# Fitting a minibinder to the spore protease YyaC

The starting design was a 65-residue minibinder that laid its second helix across a largely nonpolar surface of YyaC, a spore protease from Paenibacillus.

Target sequence: MERLYTVDGEGLKRELLDLRGKINGRPITFLCIGTDRSTGDALGPLVGTALSNAGYERVIGTLASPCDANTLPAWMTELAAVPAGAEAVVAIDAALGRPESVGRFQVTHVPMLPGASMGRNLPPVGDYGIAGIVNGNGIKSYAILQNTSLHRVMTMADTIVHAITAAFPR

Starting binder sequence: MTPEEFVEYAYNHLKDQDLTEEQLRKRFKTYFLAYEYYYGIDNGGLDKDELFDILFERLLERLRQ

Co-folded model of the target and the binder:
Amino acid sequence: MERLYTVDGEGLKRELLDLRGKINGRPITFLCIGTDRSTGDALGPLVGTALSNAGYERVIGTLASPCDANTLPAWMTELAAVPAGAEAVVAIDAALGRPESVGRFQVTHVPMLPGASMGRNLPPVGDYGIAGIVNGNGIKSYAILQNTSLHRVMTMADTIVHAITAAFPR
Amino acid sequence: MTPEEFVEYAYNHLKDQDLTEEQLRKRFKTYFLAYEYYYGIDNGGLDKDELFDILFERLLERLRQ
Repeated sequence: MERLYTVDGEGLKRELLDLRGKINGRPITFLCIGTDRSTGDALGPLVGTALSNAGYERVIGTLASPCDANTLPAWMTELAAVPAGAEAVVAIDAALGRPESVGRFQVTHVPMLPGASMGRNLPPVGDYGIAGIVNGNGIKSYAILQNTSLHRVMTMADTIVHAITAAFPR
Repeated sequence: MTPEEFVEYAYNHLKDQDLTEEQLRKRFKTYFLAYEYYYGIDNGGLDKDELFDILFERLLERLRQ
């Protein structure tokens, strides 16, 4: 199962180059899921802000305008109106995982279940996914996310942005 | 999960949306691909495309009720 692998930053770039082949020149919308209300949830918004600052035009979810549980349904309605195959939607979200996977990434070739590792019941989104494993699993996901190292999340966001700009140049 | 559980779950999420059949198929495909991958949907020996077509028809029947 492709979802079983985690990769470091170089592996992430390699995985995104493979994904580029499947996207086959379609316009890409980056759906950056999360909020700035805890460090552990800020991965997506940090990526989205950085991509917007780098000139990517198709970005949903930034620190200034987060795509979180409250706003995601409206964005999904807008995305549903786009004809199938007219774009590729790459979803980006933080995840909790095994201790040895913290700081690593997963690329999936199926729609993402955002926040599933944190016990959230959000609808599946996108065509492909990038998950960043920001901390280890535990009983109190909310507390884990609040106490997640901001430096780690920012470093992981930079890694994702670097991989994206390498695989999907403007 | 069973096909019936999946269809009912998707129905409850899609029933109050003003979507064309094409948009509905696109949204249902998103649910199907995610849930098949992460949880598995019992297929009774059908391949993924055959299962999808059958379940989408069941969704449409459910929406007409």

At one end of this helix, the binder's Gln23, Lys26 and Arg27 met the target stretch from Met76 to Val82. Further along, binder residues from Thr30 to Tyr39 covered target loops bearing Val110, Pro111, Leu113, Pro124 and Val125.

All structures and binding effects described here were predicted by computation, and none was measured. Each mutant was built from and compared with the best design so far, called the template. Substitutions always refer to the binder.

## The target helix and the edges of the site

R27V replaced an arginine that lay against the target's Met76 and Ala80. The mutant was expected to be a stronger binder and became the template. Valine kept the contact with Ala80. A compact hydrocarbon probably suited this nonpolar spot better than a long, flexible side chain with a charge to keep hydrated.

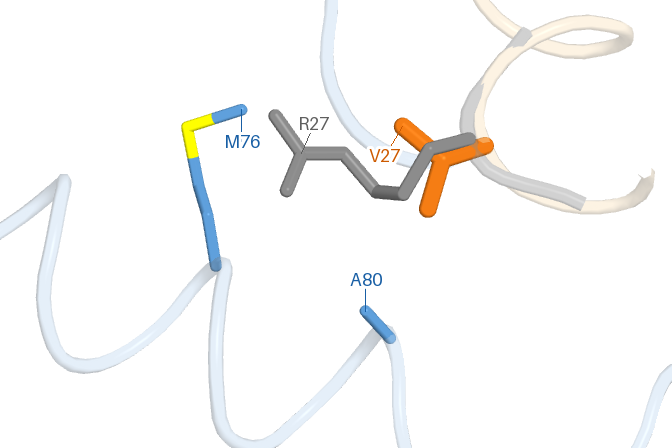
R27V beside the target's Met76 and Ala80, with the old side chain in gray, the new one in orange and target residues in blue. These views use one predicted model apiece and draw its polar contacts as dashes; the discussion ignores those that don't recur across predictions.

Y9K changed a tyrosine in the binder's first helix that only grazed the target's Asn121, Leu122 and Pro123. The modelled interaction stayed about the same, and the template was kept. Lysine formed a hydrogen bond with Asn121, but an exposed bond competes with water and may have added little.

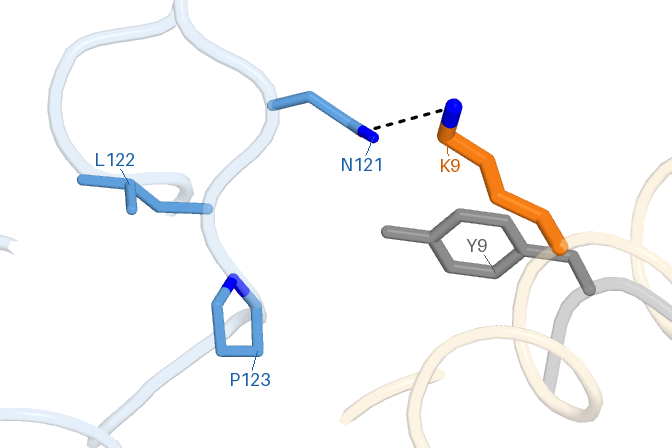
Y9K near the target's Asn121, Leu122 and Pro123.

L19M altered a binder loop residue that just brushed the target's Ala80. Predicted binding was essentially unchanged, so Leu19 stayed. Methionine found no consistent partner, and the binder's His13 and Tyr31 lost touch with the target's Pro123, apparently at little cost.

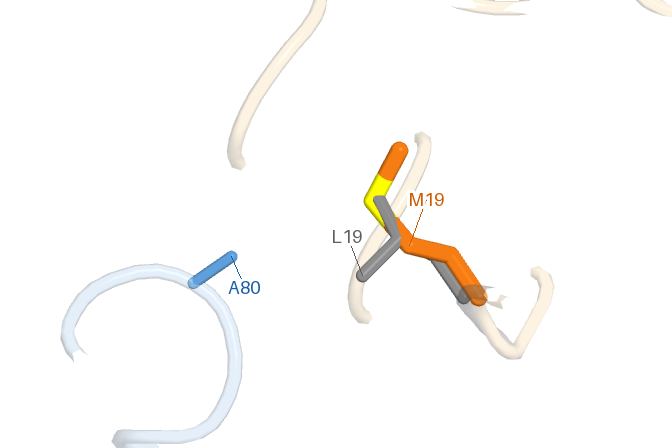
L19M near the target's Ala80.

K26V removed a lysine that hydrogen-bonded to the backbone of the target's Leu79 and Val82 and rested against Ala84. The modelled interaction became far weaker, and the mutant was discarded. Valine touched Ala80, but its side chain could donate no hydrogen bonds. Where a helix ends, as the target's did here, backbone carbonyls are often left without partners, and the lysine's amino group had probably satisfied them.

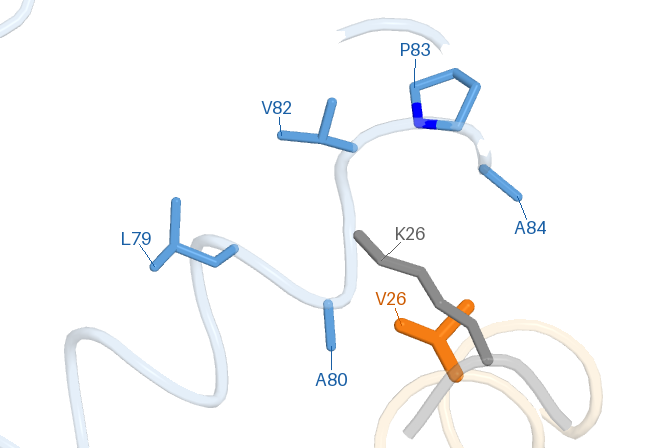
K26V beside the target's Leu79, Ala80, Val82 and Ala84.

## The middle of the binding helix and its flanks

Y31F took the hydroxyl off a ring that sat against the target's Pro123 and Pro124. This mutant was expected to bind more strongly and became the template. Phenylalanine retained both prolines and also reached Met76. Elsewhere, the binder's Gln17 and Leu19 picked up the target's Thr77, and Gln23 met Ala80. Shedding a polar group may have let the ring settle more comfortably among nonpolar neighbours.

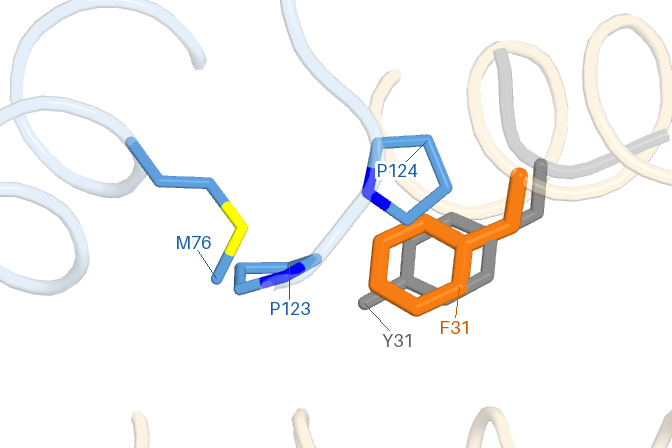
Y31F among the target's Met76, Pro123 and Pro124.

V27W/Y39F enlarged the valine, now touching the target's Met76 and Ala80, and trimmed a tyrosine next to the target's Leu113. The modelled interaction weakened, and neither substitution was kept. Tryptophan added contacts with Leu79 and Val125 and a hydrogen bond to the Met76 backbone, while Phe39 still met Leu113. However, the binder's Gln23, Ala34 and Tyr35 each lost a contact. The bulky indole may have shifted the helix, although the two effects could not be separated.

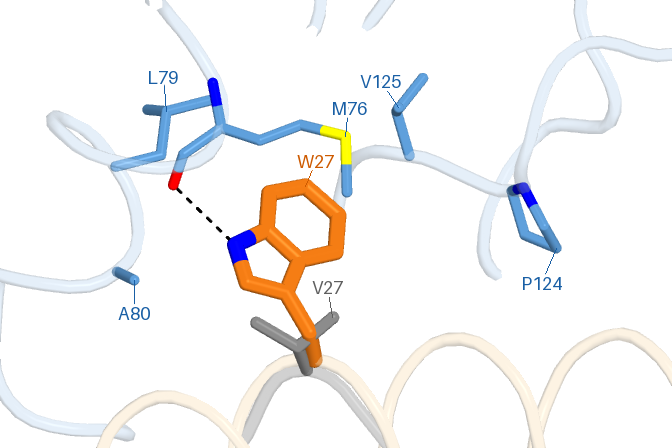
V27W with the target's Met76, Leu79, Ala80 and Val125.

V27K/Y37W changed the same valine beside the target's Met76 and Ala80, along with a tyrosine lying on the target's Val110. The mutant was expected to be a far weaker binder and was dropped. Its position on the target was too uncertain to assign contacts. A charge at the nonpolar spot, an oversized ring at position 37, or both could have been responsible.

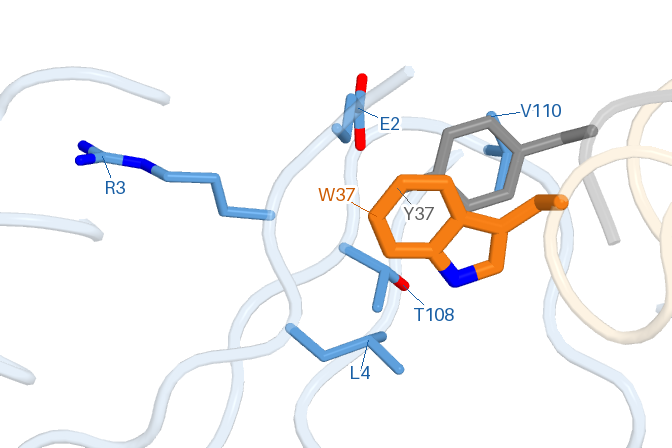
Y37W near the target's Leu4, Thr108 and Val110.

F31N put a small polar amide in place of the ring touching the target's Met76, Pro123 and Pro124. The modelled interaction was much weaker, leaving the template unchanged. No reliable bound arrangement emerged. Asparagine probably could not fill the space or supply the nonpolar surface that the ring had offered.

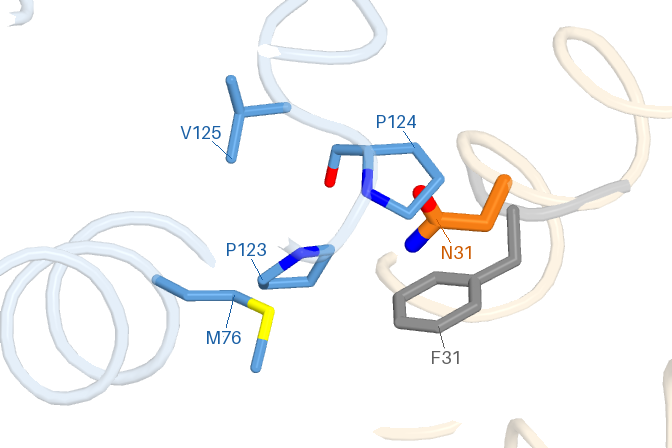
F31N laid onto the template's pose, with the target's Met76, Pro123, Pro124 and Val125.

## The binder's loop and the far end of the helix

Q17F/Y38W changed both ends of the interface. The binder's Gln17 had touched the target's Met76 and hydrogen-bonded to Thr77, while its Tyr38 had rested on the target's Val110 and Leu113. The modelled interaction grew stronger, and both substitutions entered the template. Phe17 lay across Pro73, Met76 and Thr77. Trp38 kept its predecessor's partners, added Leu4 and Thr108, and hydrogen-bonded to the Pro111 backbone. The binder's Leu14 also reached the target's Met76. Broader nonpolar coverage plausibly helped, but neither substitution could be credited alone.

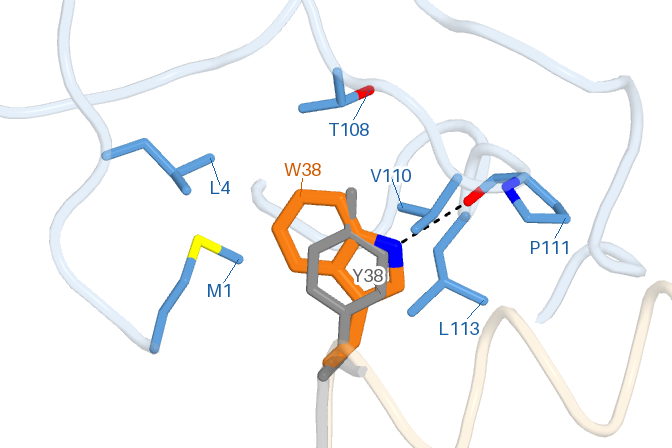
Y38W with the target's Leu4, Thr108, Val110, Pro111 and Leu113.

Y37I exchanged the tyrosine on the target's Val110 for a branched aliphatic residue. This mutant was expected to be a much weaker binder, so Tyr37 remained. The binder no longer had a trustworthy placement. Hydrophobicity alone seemed insufficient here, and tyrosine's particular shape may have mattered, though its modest contact did not explain so large a loss.

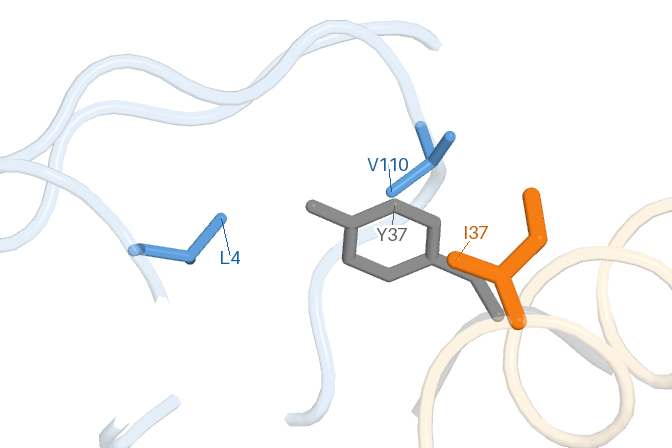
Y37I near the target's Leu4 and Val110.

Y9L/L19F replaced a tyrosine that by then hydrogen-bonded to the backbone of the target's Leu122 and touched Pro124, together with a leucine against the target's Thr77. A stronger binder was predicted, and the pair was carried forward. Leu9 made no lasting target contact, while Phe19 rested on Ala80. The binder's Leu14, Phe17 and Lys26 each gave up a contact. These changes did not explain the gain or reveal which substitution produced it.

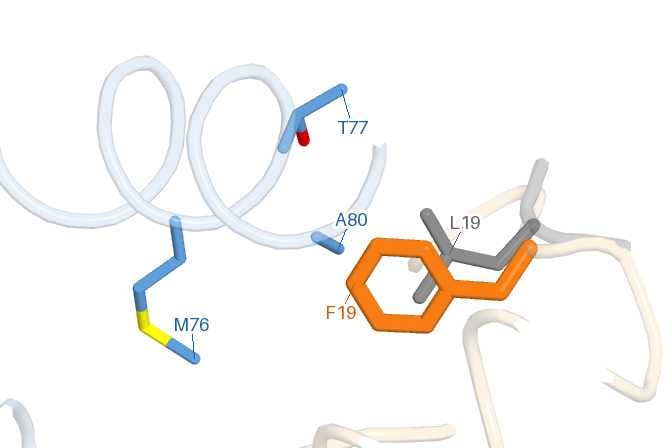
L19F near the target's Met76, Thr77 and Ala80.

## Along the length of the binding face

K26Y placed an aromatic ring where lysine bonded to the backbone of the target's Leu79 and Val82 and touched Ala84. The modelled interaction weakened sharply, and the lysine was retained. Tyrosine lay against Ala80 and Ala84 but made neither hydrogen bond. Its hydroxyl, fixed on a rigid ring, apparently could not stand in for a charged donor on a flexible arm.

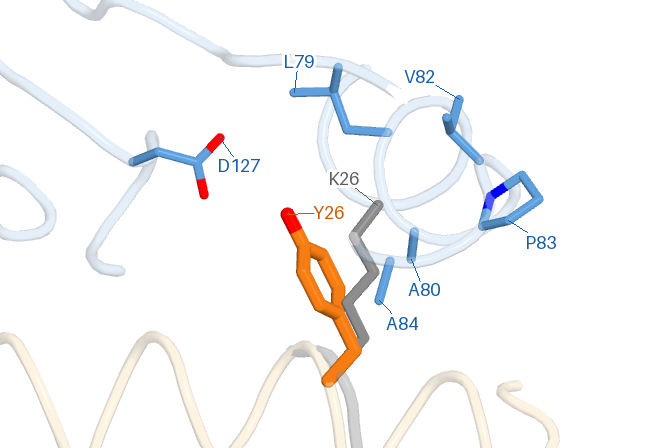
K26Y beside the target's Leu79, Ala80, Val82 and Ala84.

F31P introduced proline in place of the ring against the target's Pro123 and Pro124. The result was expected to be a far weaker binder and was set aside. No dependable pose was found. Besides removing the aromatic surface, proline lacks the backbone NH needed within a helix, so it may have distorted the binding face.

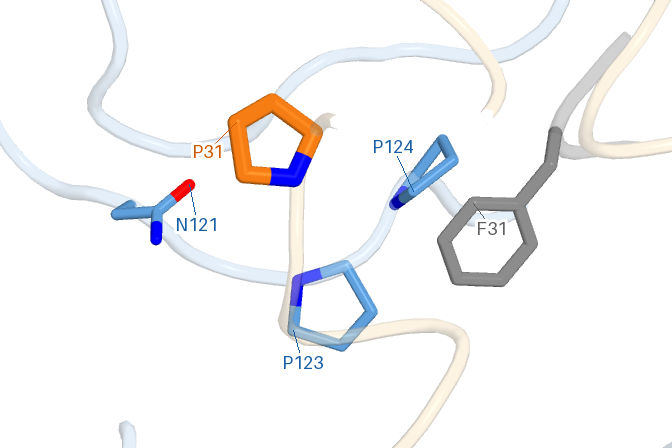
F31P laid onto the template's pose, with the target's Asn121, Pro123 and Pro124.

F17M/Y37K replaced two rings, the first touching the target's Pro73 and Met76 and the second its Met1 and Val110. The modelled interaction got weaker, and the template stood. Met17 preserved both contacts, whereas Lys37 kept only Val110. The binder's Phe19 also gained the target's Thr77. Either flexible chain may have fitted less snugly than the ring it replaced.

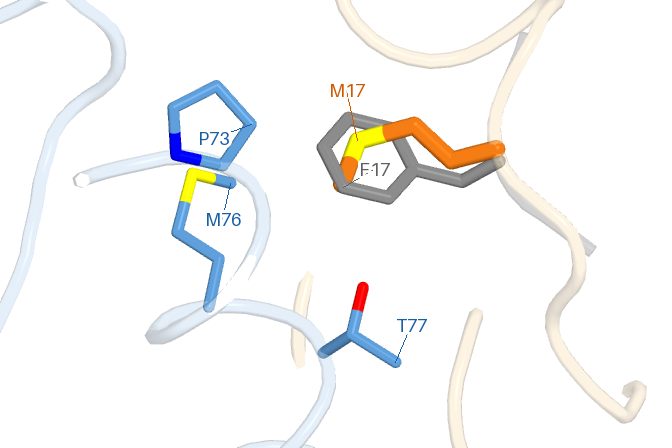
F17M with the target's Pro73, Met76 and Thr77.

K26L swapped the lysine that bonded to the backbone of the target's Leu79 and Val82 and touched Ala84 for a leucine. Predicted binding weakened, though less than with valine or tyrosine, and the mutant was not adopted. Leucine preserved only the Ala84 contact. It may have mimicked lysine's hydrocarbon stem while leaving the backbone without a donor.

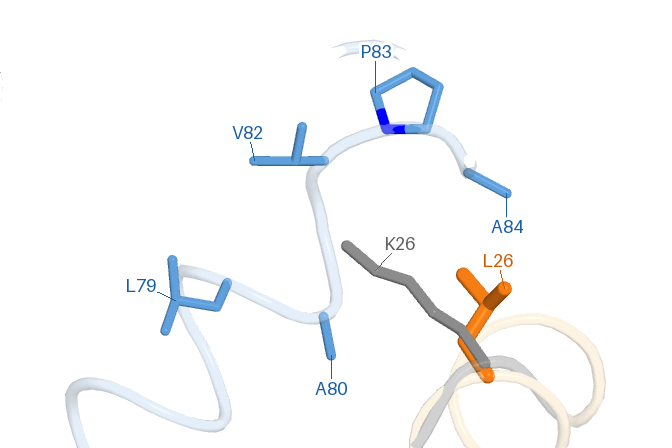
K26L beside the target's Leu79, Val82 and Ala84.

Y35T/Y37K changed one tyrosine lying on the target's Leu113 and Pro124 and another on its Met1 and Val110. This mutant was expected to be a weaker binder and was not kept. Thr35 had no steady partner. Lys37 touched Val110 and formed a salt bridge with the target's Glu2, and the binder's Phe19 gained the target's Thr77. The new charge pair seemingly could not repay the lost aromatic surface, although the cost of each substitution was unresolved.

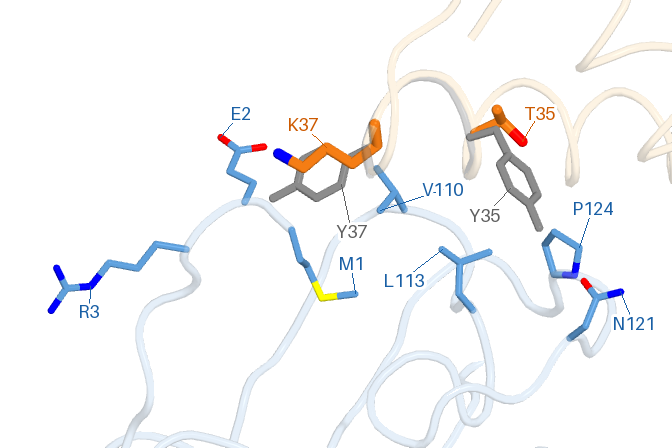
Y35T/Y37K with the target's Met1, Glu2, Val110, Leu113 and Pro124.

T30F enlarged a threonine nestled among the target's Pro111, Pro124 and Val125. The modelled interaction became weaker, so threonine stayed. Phenylalanine kept Pro111 and Val125 and reached Gly126, but both it and the binder's Tyr35 lost Pro124. The ring was probably too large to let the helix sit as before.

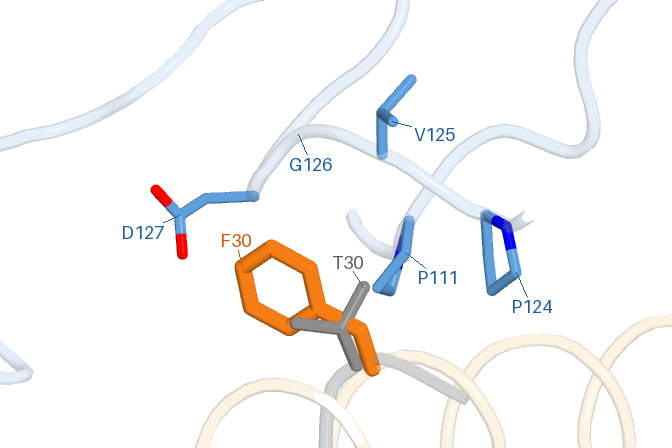
T30F among the target's Pro111, Pro124, Val125 and Gly126.

K26F/L33M replaced the lysine bonded to the backbone of the target's Leu79 and Val82, plus a leucine against the target's Pro111. A far weaker binder was expected, and the pair was rejected. Phe26 touched only Ala80, Met33 kept Pro111, and the binder's Phe19 picked up the target's Thr77. The single substitutions at position 26 made the missing hydrogen bonds the likelier cause, though Met33 was never tested alone.

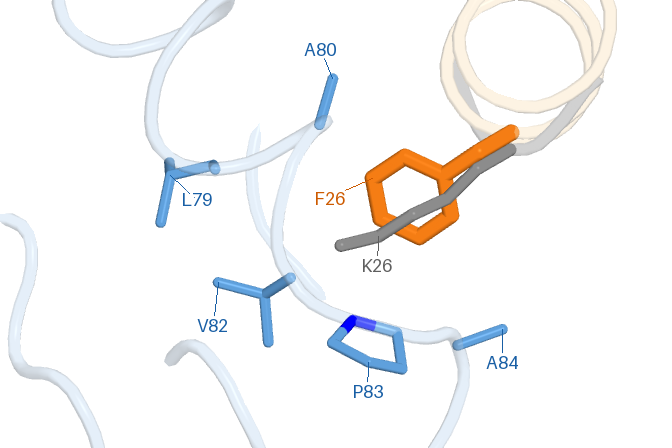
K26F beside the target's Leu79, Ala80, Val82 and Ala84.

## The assembled interface

The best design carried Y9L/Q17F/L19F/R27V/Y31F/Y38W. It was expected to be a far stronger binder than the starting design, and its interface was predicted with confidence.

Final binder sequence: MTPEEFVELAYNHLKDFDFTEEQLRKVFKTFFLAYEYWYGIDNGGLDKDELFDILFERLLERLRQ

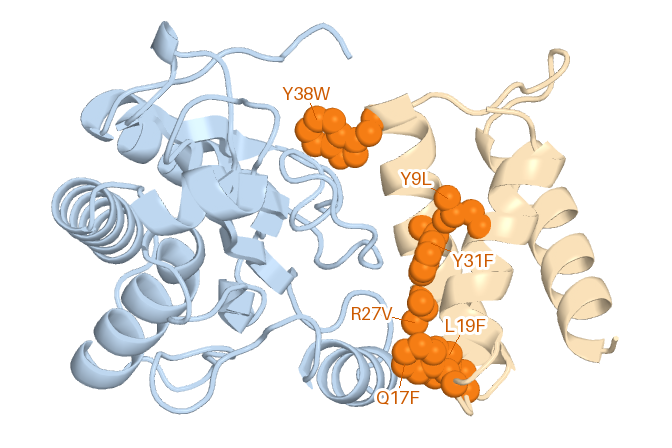
The final complex, with the target in pale blue, the binder in pale orange and the side chains that differ from the start as orange spheres.

## What YyaC wants from a binder

The predictions favored a mostly nonpolar face anchored by lysine at binder position 26, which reached the backbone of the target's Leu79 and Val82. Nearby, they favored compact valine at 27 against Ala80, small threonine at 30 among Pro111, Pro124 and Val125, and phenylalanine at 31 on Pro123 and Pro124.

Toward the helix's far end, the preferred binder residues were aromatic: Tyr35 on the target's Leu113 and Pro124, Tyr37 on Met1 and Val110, and Trp38 across Thr108, Val110, Pro111 and Leu113. In the binder's loop, Phe17 and Phe19 covered the target helix. The evidence for Phe17, Phe19, Tyr35 and Trp38 came only from paired substitutions, and position 9 needed no steady target contact.

The predictions argued against replacing Lys26 or Tyr37, adding bulk at 30, or placing asparagine or proline at 31. Less certainly, they also disfavored large or charged residues at 27. An extra hydrogen bond or salt bridge did not by itself ensure stronger modelled binding, so the favored course was to preserve the lysine anchor and match nonpolar side chains to the space available.